The chemical problem at this site is how to cover hydrophobic side chains that lie interleaved with charged and polar ones, across a surface of strands and loops. The target is an ImmA/IrrE family metallo-endopeptidase from Clostridioides mangenotii, and the binder is a helical miniprotein of 70 residues. Every structure and binding outcome here is computed rather than measured.

The target sequence: MSNIKKTIKALVKTYNTRNVYELCSCLNINILKDDLKYFKGYFLRDNKSVSIVIDSNLSEYEERCVVAHELGHVVLHSGSNICFLTNYTYSNTKKLENEANEFAAELLVSDENIQEAMEKQFSMVEQMACYFEVPNELIEYKFKHKL

The starting binder: MSYVAKFLNENPEKVKEIIASELFKSLSQAKQLLFLFLFRNRDSEDAEKALKEEYVREFAYNFIQKALAQ

The predicted pose of the binder on its target:
Amino acid sequence: MSNIKKTIKALVKTYNTRNVYELCSCLNINILKDDLKYFKGYFLRDNKSVSIVIDSNLSEYEERCVVAHELGHVVLHSGSNICFLTNYTYSNTKKLENEANEFAAELLVSDENIQEAMEKQFSMVEQMACYFEVPNELIEYKFKHKL
Amino acid sequence: MSYVAKFLNENPEKVKEIIASELFKSLSQAKQLLFLFLFRNRDSEDAEKALKEEYVREFAYNFIQKALAQ
């Protein structure tokens, strides 16, 4: 089990929820909206307070995914006080973004959720993405990094 | 160092006046928090990291210019 999966398991056990908004509430994280133009969100840690700012133009389920990504930074990256999410990238200079992406994927779609979907005979990425209300890329990322 | 980073570091008393102004209070809560973050962290890598984003630079530059025009 990855360290990120262990962290999520501990959070869910502590707060008895996988709902990203409930987790933010339990962690005293403010969620704000603003027109961000070029990126989907950022987090900001300043003077004992933590805020997640999301682009006001996101759809409801895109918003949920962005909040989960930024929560990943808040939980995993205590040495970082600000970080911006754009649409992509995997590189060594983007290690923290990859970790936040993994956090979001594992929080929003557990291994048990995937097993349940396979038992229901969902075999296509598009079916799973629709069922879990997440982007196809998140489902693809989860399968790619499990193998 | 960007213009914004220079201004925040070289003019702390003027920035405090700007933060107390009605113009600052008219900003969205998200923008108020971002500007305060830039000022509080003006001498650290955190402010430089944030100012690498065009959104942040454009906001902070335009806001400072508007504040100085008053």
């Amino acid at each position: 089990m990855s360290n990120i999966k262990k962290t999520i398991k501990a959070l869910v056990k502590t707060y008895n929820t996988r709902n990203v908004y409930e987790l933010c509430s339990c962690l005293n994280i403010n969620i704000l909206k603003d027109d961000l133009k070029y990126f989907k969100g950022y987090f900001l840690r300043d003077n004992k307070s933590v805020s997640i700012v999301i682009d006001s133009n996101l759809s409801e389920y895109e918003e949920r995914c962005v909040v989960a990504h930024e929560l990943g930074h808040v939980v995993l990256h205590s040495g970082s006080n600000i970080c911006f999410l754009t649409n992509y990238t995997y590189s060594n200079t983007k290690k923290l973004e990859n970790e936040a992406n993994e956090f979001a994927a594992e929080l929003l779609v557990s291994d048990e959720n995937i097993q349940e979907a396979m038992e229901k005979q969902f075999s296509m990425v598009e079916q799973m993405a629709c069922y879990f209300e997440v982007p196809n890329e998140l489902i693809e990322y989860k399968f790619k990094h499990k193998l | 160092m960007s213009y914004v980073a220079k201004f925040l570091n070289e003019n702390p008393e003027k920035v405090k006046e700007i933060i107390a102004s009605e113009l600052f209070k008219s900003l969205s809560q998200a923008k108020q928090l971002l500007f305060l973050f830039l000022f509080r962290n003006r001498d650290s890598e955190d402010a430089e990291k944030a100012l690498k984003e065009e959104y942040v630079r454009e906001f902070a530059y335009n806001f400072i210019q508007k504040a100085l025009a008053q």

Each step makes its changes in the binder and is compared with the running best, initially the starting design.

We begin with E58R in helix 6, where the glutamate just grazes target K37. The resulting binder is predicted to be about as tight as the running best, which stays in place. The arginine finds no steady partner, so the charge reversal probably matters little in this setting.

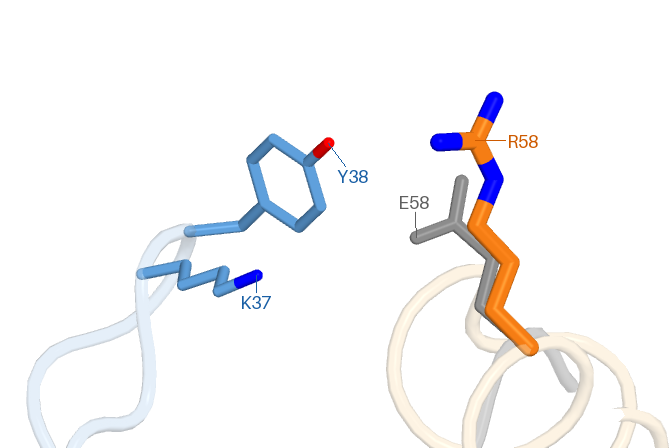
Binder change E58R, with the old side chain gray, the new one orange, and target K37 and Y38 blue. In every panel, a dashed line is a polar contact in that particular model; the discussion ignores those that don't recur across predictions.

Next come A30R and L34Y in helix 4. The alanine sits against target D34 and V53, while the leucine brushes target Y42, L44 and I82. The pair is predicted to weaken binding greatly, leaving no reliable bound arrangement. Both replacements are larger, so crowding is plausible, though either could be responsible.

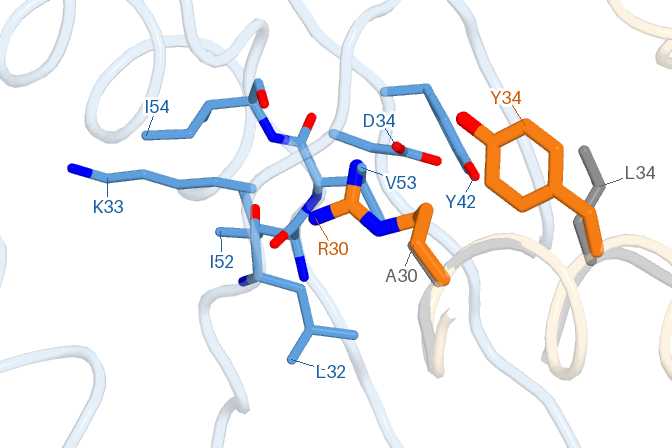
Binder changes A30R and L34Y near target L32, D34, Y42 and V53.

D46M and E53N remove two acids: one in helix 5 that hydrogen-bonds to target N81, and one in the following loop that rests on target F84. As a result, predicted affinity decreases. Both new residues touch the same partners, but the bond to N81 disappears, as do those from binder K49 to target S80 and the I82 backbone. Losing this polar network is a likely cost.

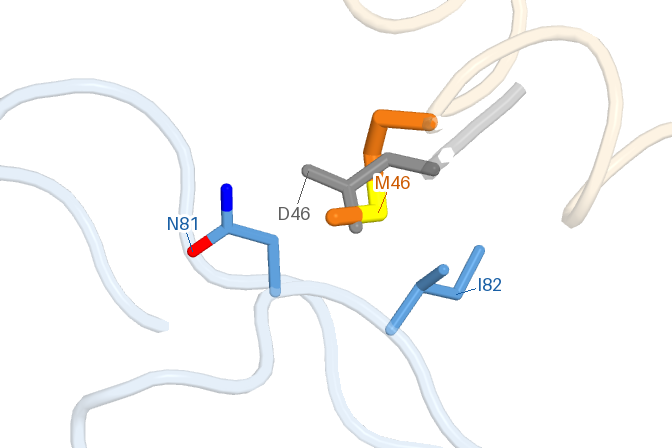
Binder change D46M beside target N81 and I82.

L34I alone alters the leucine that skims target Y42, L44 and I82. In its presence, modelled binding appears diminished. Isoleucine no longer reaches L44, and binder S28, K49 and A50 lose contacts with target D34, S80 and I82, respectively. Branching closer to the backbone may shift how the helix sits.

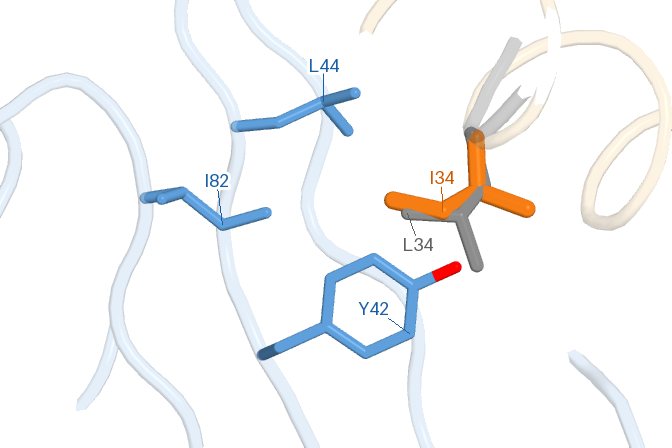
Binder change L34I among target Y42, L44 and I82.

R40M replaces the helix 4 arginine that forms a salt bridge with target D46, and E53D shortens the glutamate lying on target F84. This binder is predicted to be far looser than the running best, with no dependable placement on the target. Methionine cannot make the salt bridge, which is a reasonable suspect, but the shorter acid may contribute.

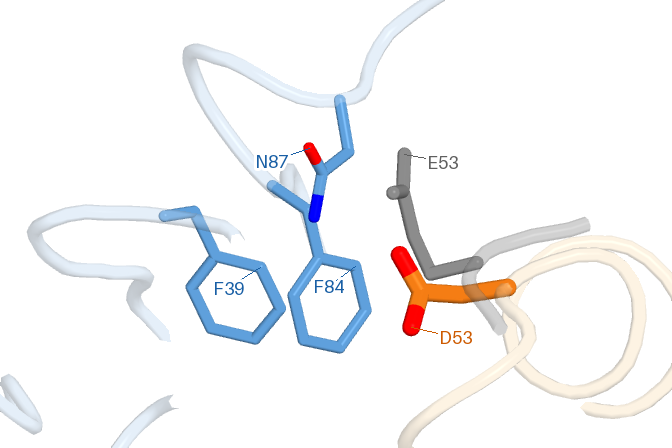
Binder change E53D with target F39, F84 and N87.

D46E and K49E alter the helix 5 residues that hydrogen-bond to target S80, N81 and I82. The calculation predicts essentially unchanged binding. Binder E49 has no steady contact, while the longer E46 bonds to target N81 and to the backbone of both N81 and I82. One residue's gain may offset the other's loss.

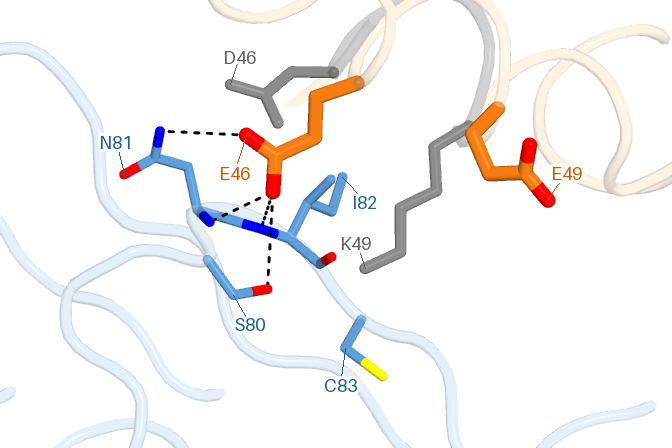
Binder changes D46E and K49E along target S80, N81 and I82.

D46L puts a hydrocarbon in place of the aspartate bonded to target N81. With this change, computed affinity falls. Leucine still touches N81 but cannot hydrogen-bond to it, and binder K49 loses its bonds as it did alongside methionine. This suggests that position 46 needs polar chemistry more than bulk.

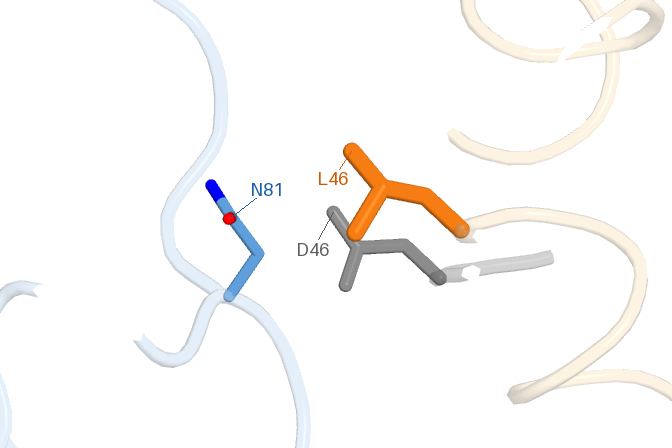
Binder change D46L next to target N81.

The next step combines S28F, K31E, E54L and Y55W. Binder S28 hydrogen-bonds to target D34, and binder K31 forms a salt bridge with it; binder E54 has no steady partner, and Y55 lies against target L36 and F39. Binding appears weaker in the model. Tryptophan adds contact with target Y38 and the leucine stays unengaged, while target D34 now faces a phenyl ring and a like charge. That mismatch probably outweighs any added packing.

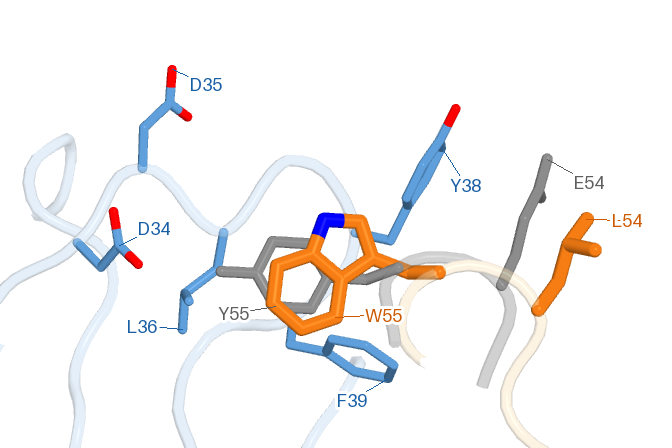
Binder changes Y55W and E54L with target L36, Y38 and F39.

A50K lengthens the helix 5 residue resting on target I82, and Y55F removes the hydroxyl from the ring against target L36 and F39. The result is a looser binder by prediction. Phenylalanine keeps those partners and lysine also reaches target F84, but binder K49 loses its hydrogen bonds and binder D46 its packing against target N81. The lysine may displace helix 5, although the missing hydroxyl could also matter.

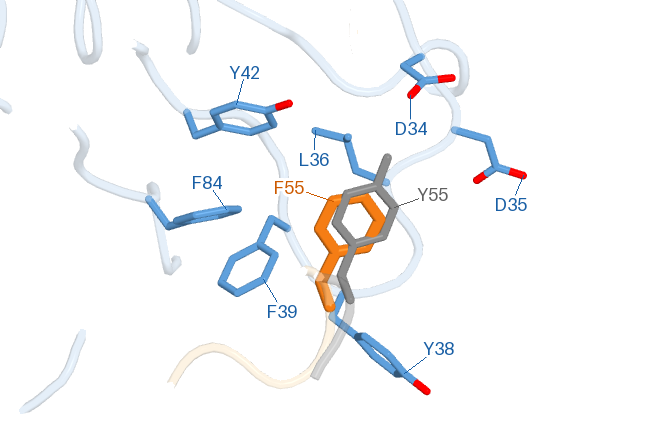
Binder change Y55F near target L36, Y38 and F39.

L33I, R40V, D46L and E58Q come together. Binder L33 lightly touches target L32, L44 and S51, and the other three meet target D46, N81 and, marginally, K37. The set is predicted to weaken binding severely, and no trustworthy complex emerges. D46L is already unfavorable alone, and removing the salt bridge at position 40 may compound it.

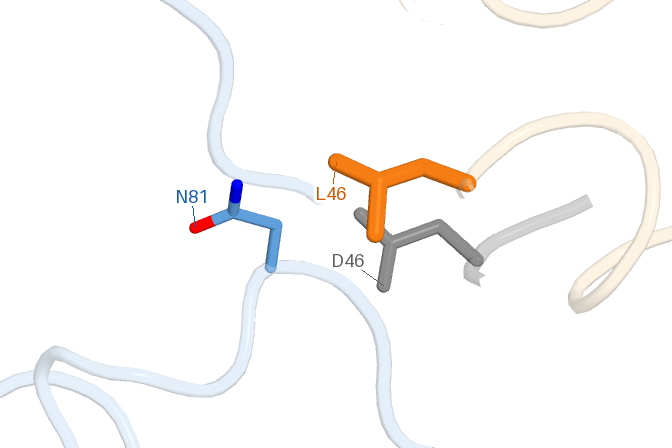
Binder change D46L and target N81.

A30L, R40Y, E53W and Y55K span the interface, replacing the alanine against target D34 and V53, the arginine paired with target D46, the glutamate on target F84 and the tyrosine on target L36 and F39. As a result, predicted affinity drops sharply. Without a credible bound structure, the loss cannot be traced to any one change.

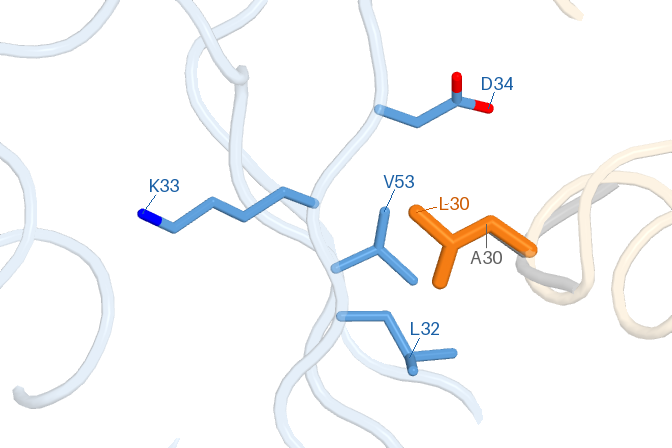
Binder change A30L near target L32, D34 and V53.

L33Y and F37M both lie in helix 4, where the leucine grazes target L32, L44 and S51 and the phenylalanine covers target L44, D46, N81 and I82. In their presence, modelled binding appears unaffected. Tyrosine settles on target L32, and methionine trades target N81 for R45. Binder A30, L34 and N41 gain packing, perhaps balancing the hydrogen bonds that helix 5 loses to target S80 and N81.

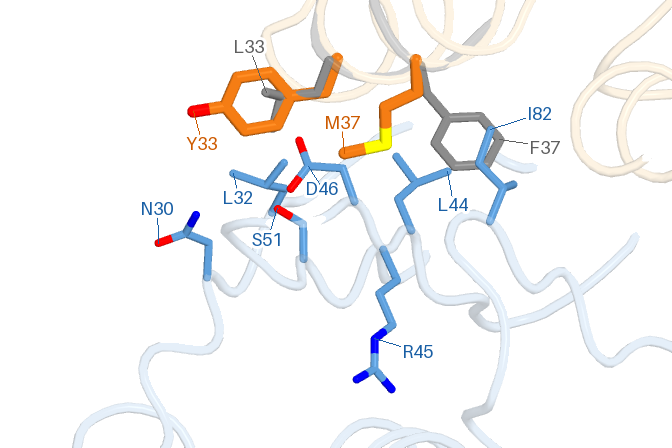
Binder changes F37M and L33Y with target L32, L44, R45, D46 and I82.

Now D46E joins Y55D, F59Y and N62E. The old aspartate bonds to target N81 and the tyrosine lies on target L36 and F39, while binder F59 and N62 in helix 6 have no steady contact. This binder is predicted to be tighter and becomes the running best. Binder E46 again reaches the backbone of target N81 and I82, and binder D55 bonds to the backbone of target K37 while touching Y38 and F39. Binder A50 and V56 gain packing against target F84 and F39, respectively, though binder K49 loses its hydrogen bonds. The new backbone bonds may explain the gain, but no single change can claim it.

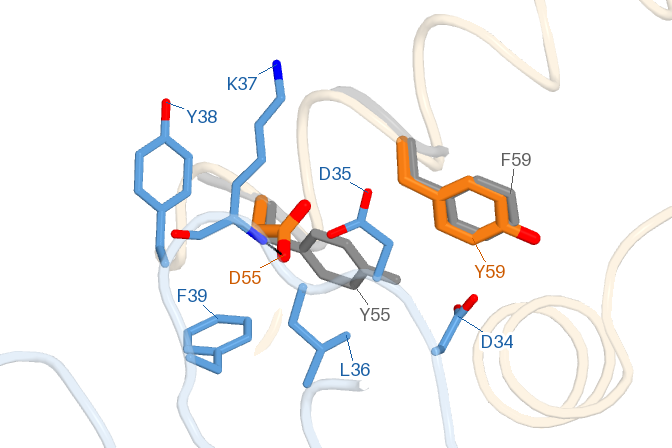
Binder changes Y55D and F59Y with target L36, K37, Y38 and F39.

On this background come L34I, E53L, E54M and V56R. The leucine brushes target Y42 and I82, binder E53 and V56 both contact target F39 and F84, and binder E54 touches target Y38. Binding is predicted to stay about level. Isoleucine rests on target Y42 and the new leucine spreads across target F39, Y42, I82 and F84, whereas methionine and arginine make no lasting contact. Binder K49 also takes over packing from A50, so gains and losses plausibly cancel.

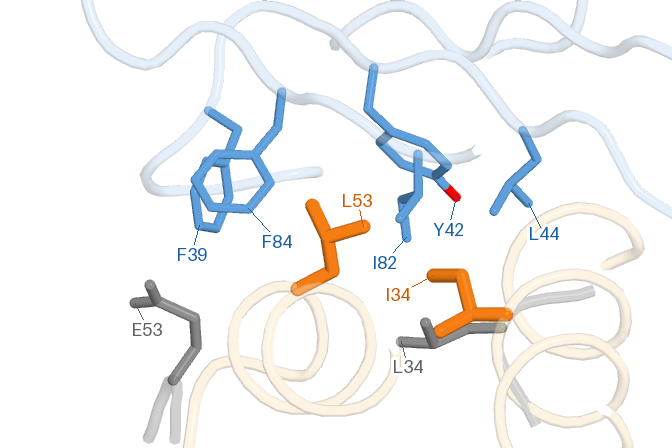
Binder changes E53L and L34I among target F39, Y42, I82 and F84.

F37Y adds a hydroxyl to the ring over target L44, D46, N81 and I82, and D55Y restores tyrosine where aspartate bonds to the target K37 backbone. As a result, predicted affinity increases, and both are carried forward. Binder Y37 keeps the same neighbors, and binder Y55 contacts target L36, F39 and F84, although binder E46 loses its backbone bonds. Broader hydrophobic burial at position 55 may help, but its share cannot be separated from that of F37Y.

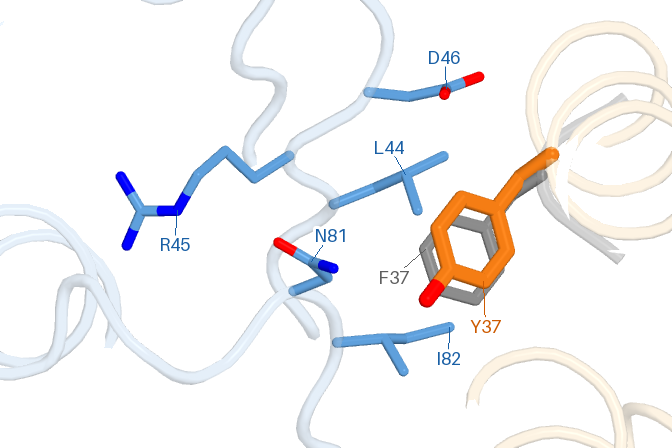
Binder change F37Y against target L44, D46, N81 and I82.

E53K reverses the charge of the loop residue lying on target F39 and F84. Binding appears unaffected in the model, so glutamate stays. Lysine touches the same rings, suggesting that the methylene stretch common to both side chains matters more than the charged tip.

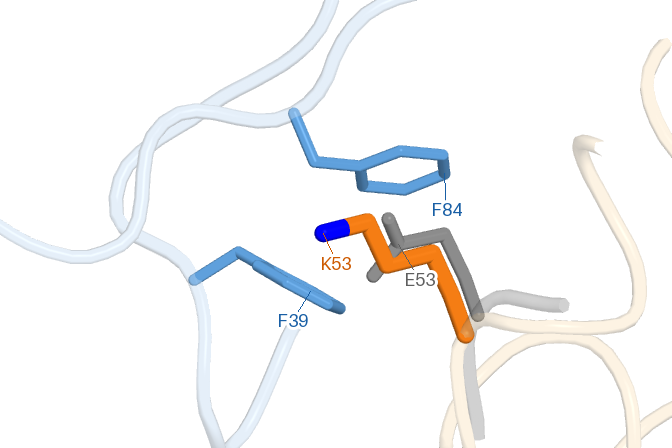
Binder change E53K beside target F39 and F84.

E58R now returns, at a glutamate that has no steady target contact in the running best. The resulting binder is predicted to be tighter, and the change is kept. Arginine has no steady target partner either, so its own contacts do not explain the gain. Elsewhere, binder E46 recovers packing and its bond to the target N81 backbone, while binder Y37 loses touch with N81. The difference from the first step might involve binder E62, now a helical turn away and able to offer an opposite charge.

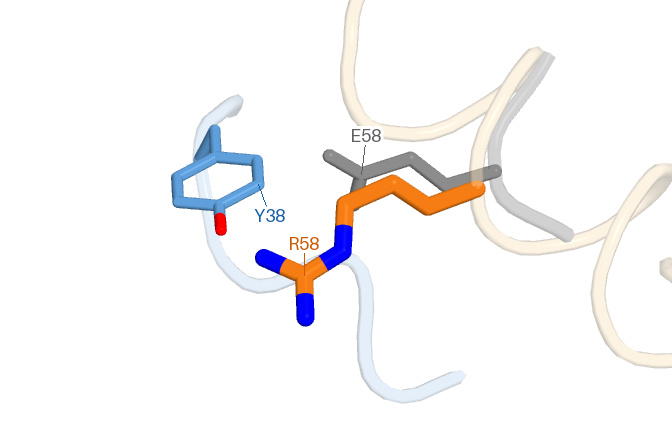
Binder change E58R with target Y38.

R40Y, E53D, E54R and Y55I follow. The arginine pairs with target D46 and touches N47, the glutamates respectively rest on target F84 and graze target Y38, and the tyrosine covers target L36, K37 and F39. The combination is predicted to weaken binding greatly, with no convincing docked structure. Loss of the salt bridge is again a candidate, though never tested alone.

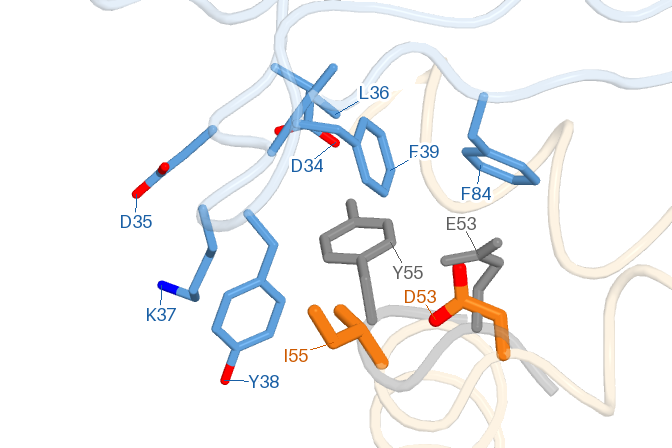
Binder changes Y55I and E53D near target L36, K37, F39 and F84.

A30V, K31L, L34T and R58M replace the alanine against target L32, D34 and V53, the lysine paired with target D34, the leucine skimming target Y42, L44 and I82, and an arginine with no steady target partner. Computed affinity falls steeply, and the binder has no reliable placement. Two beta-branched residues in helix 4 and a lost salt bridge could together unseat it.

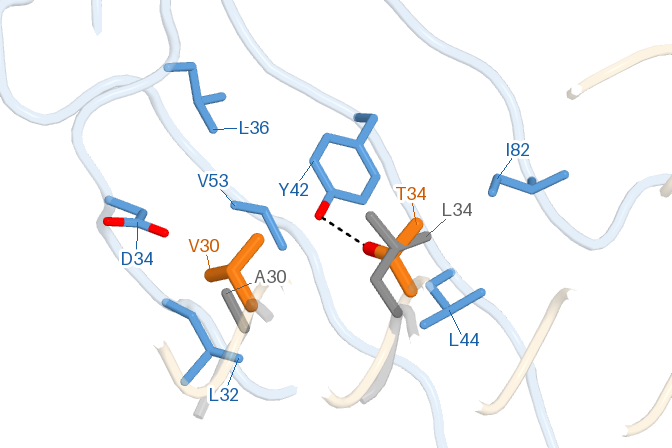
Binder changes A30V and L34T among target L32, D34, Y42, L44 and V53.

The best design overall carries F37Y, D46E, E58R, F59Y and N62E. Its interface is confidently modelled, and it is predicted to bind far better than the start.

Its sequence: MSYVAKFLNENPEKVKEIIASELFKSLSQAKQLLFLYLFRNRDSEEAEKALKEEYVRRYAYEFIQKALAQ

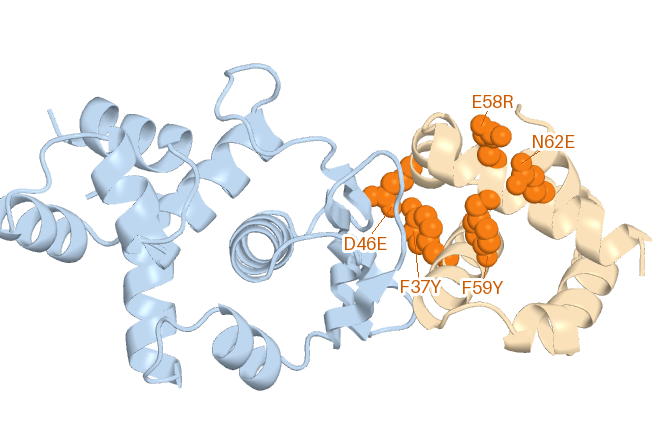
The whole final complex, with the target pale blue, the binder pale orange and side chains that differ from the start as orange spheres.

The predictions favor a binder that meets the target's two strand aspartates with positive charge: binder K31, helped by S28, at target D34, and binder R40 at target D46. Between these, they favor a small residue at binder position 30, leucine at 34, and a large side chain at 37 to cover target L44 and I82, with tyrosine in the best design. Every variant that enlarges binder A30 or replaces K31 or R40 is predicted to bind less well, though always in company with other changes.

At binder position 46, the predictions favor an acid that can hydrogen-bond to target N81, with glutamate also reaching the backbone, and they argue against hydrophobic replacements. Binder A50, V56 and a long side chain of either charge at 53 cover target I82 and F84, while tyrosine at 55 suits target L36 and F39. Arginine at 58 helps only in the later background, so a change that is predicted to be neutral can be worth revisiting once its surroundings differ.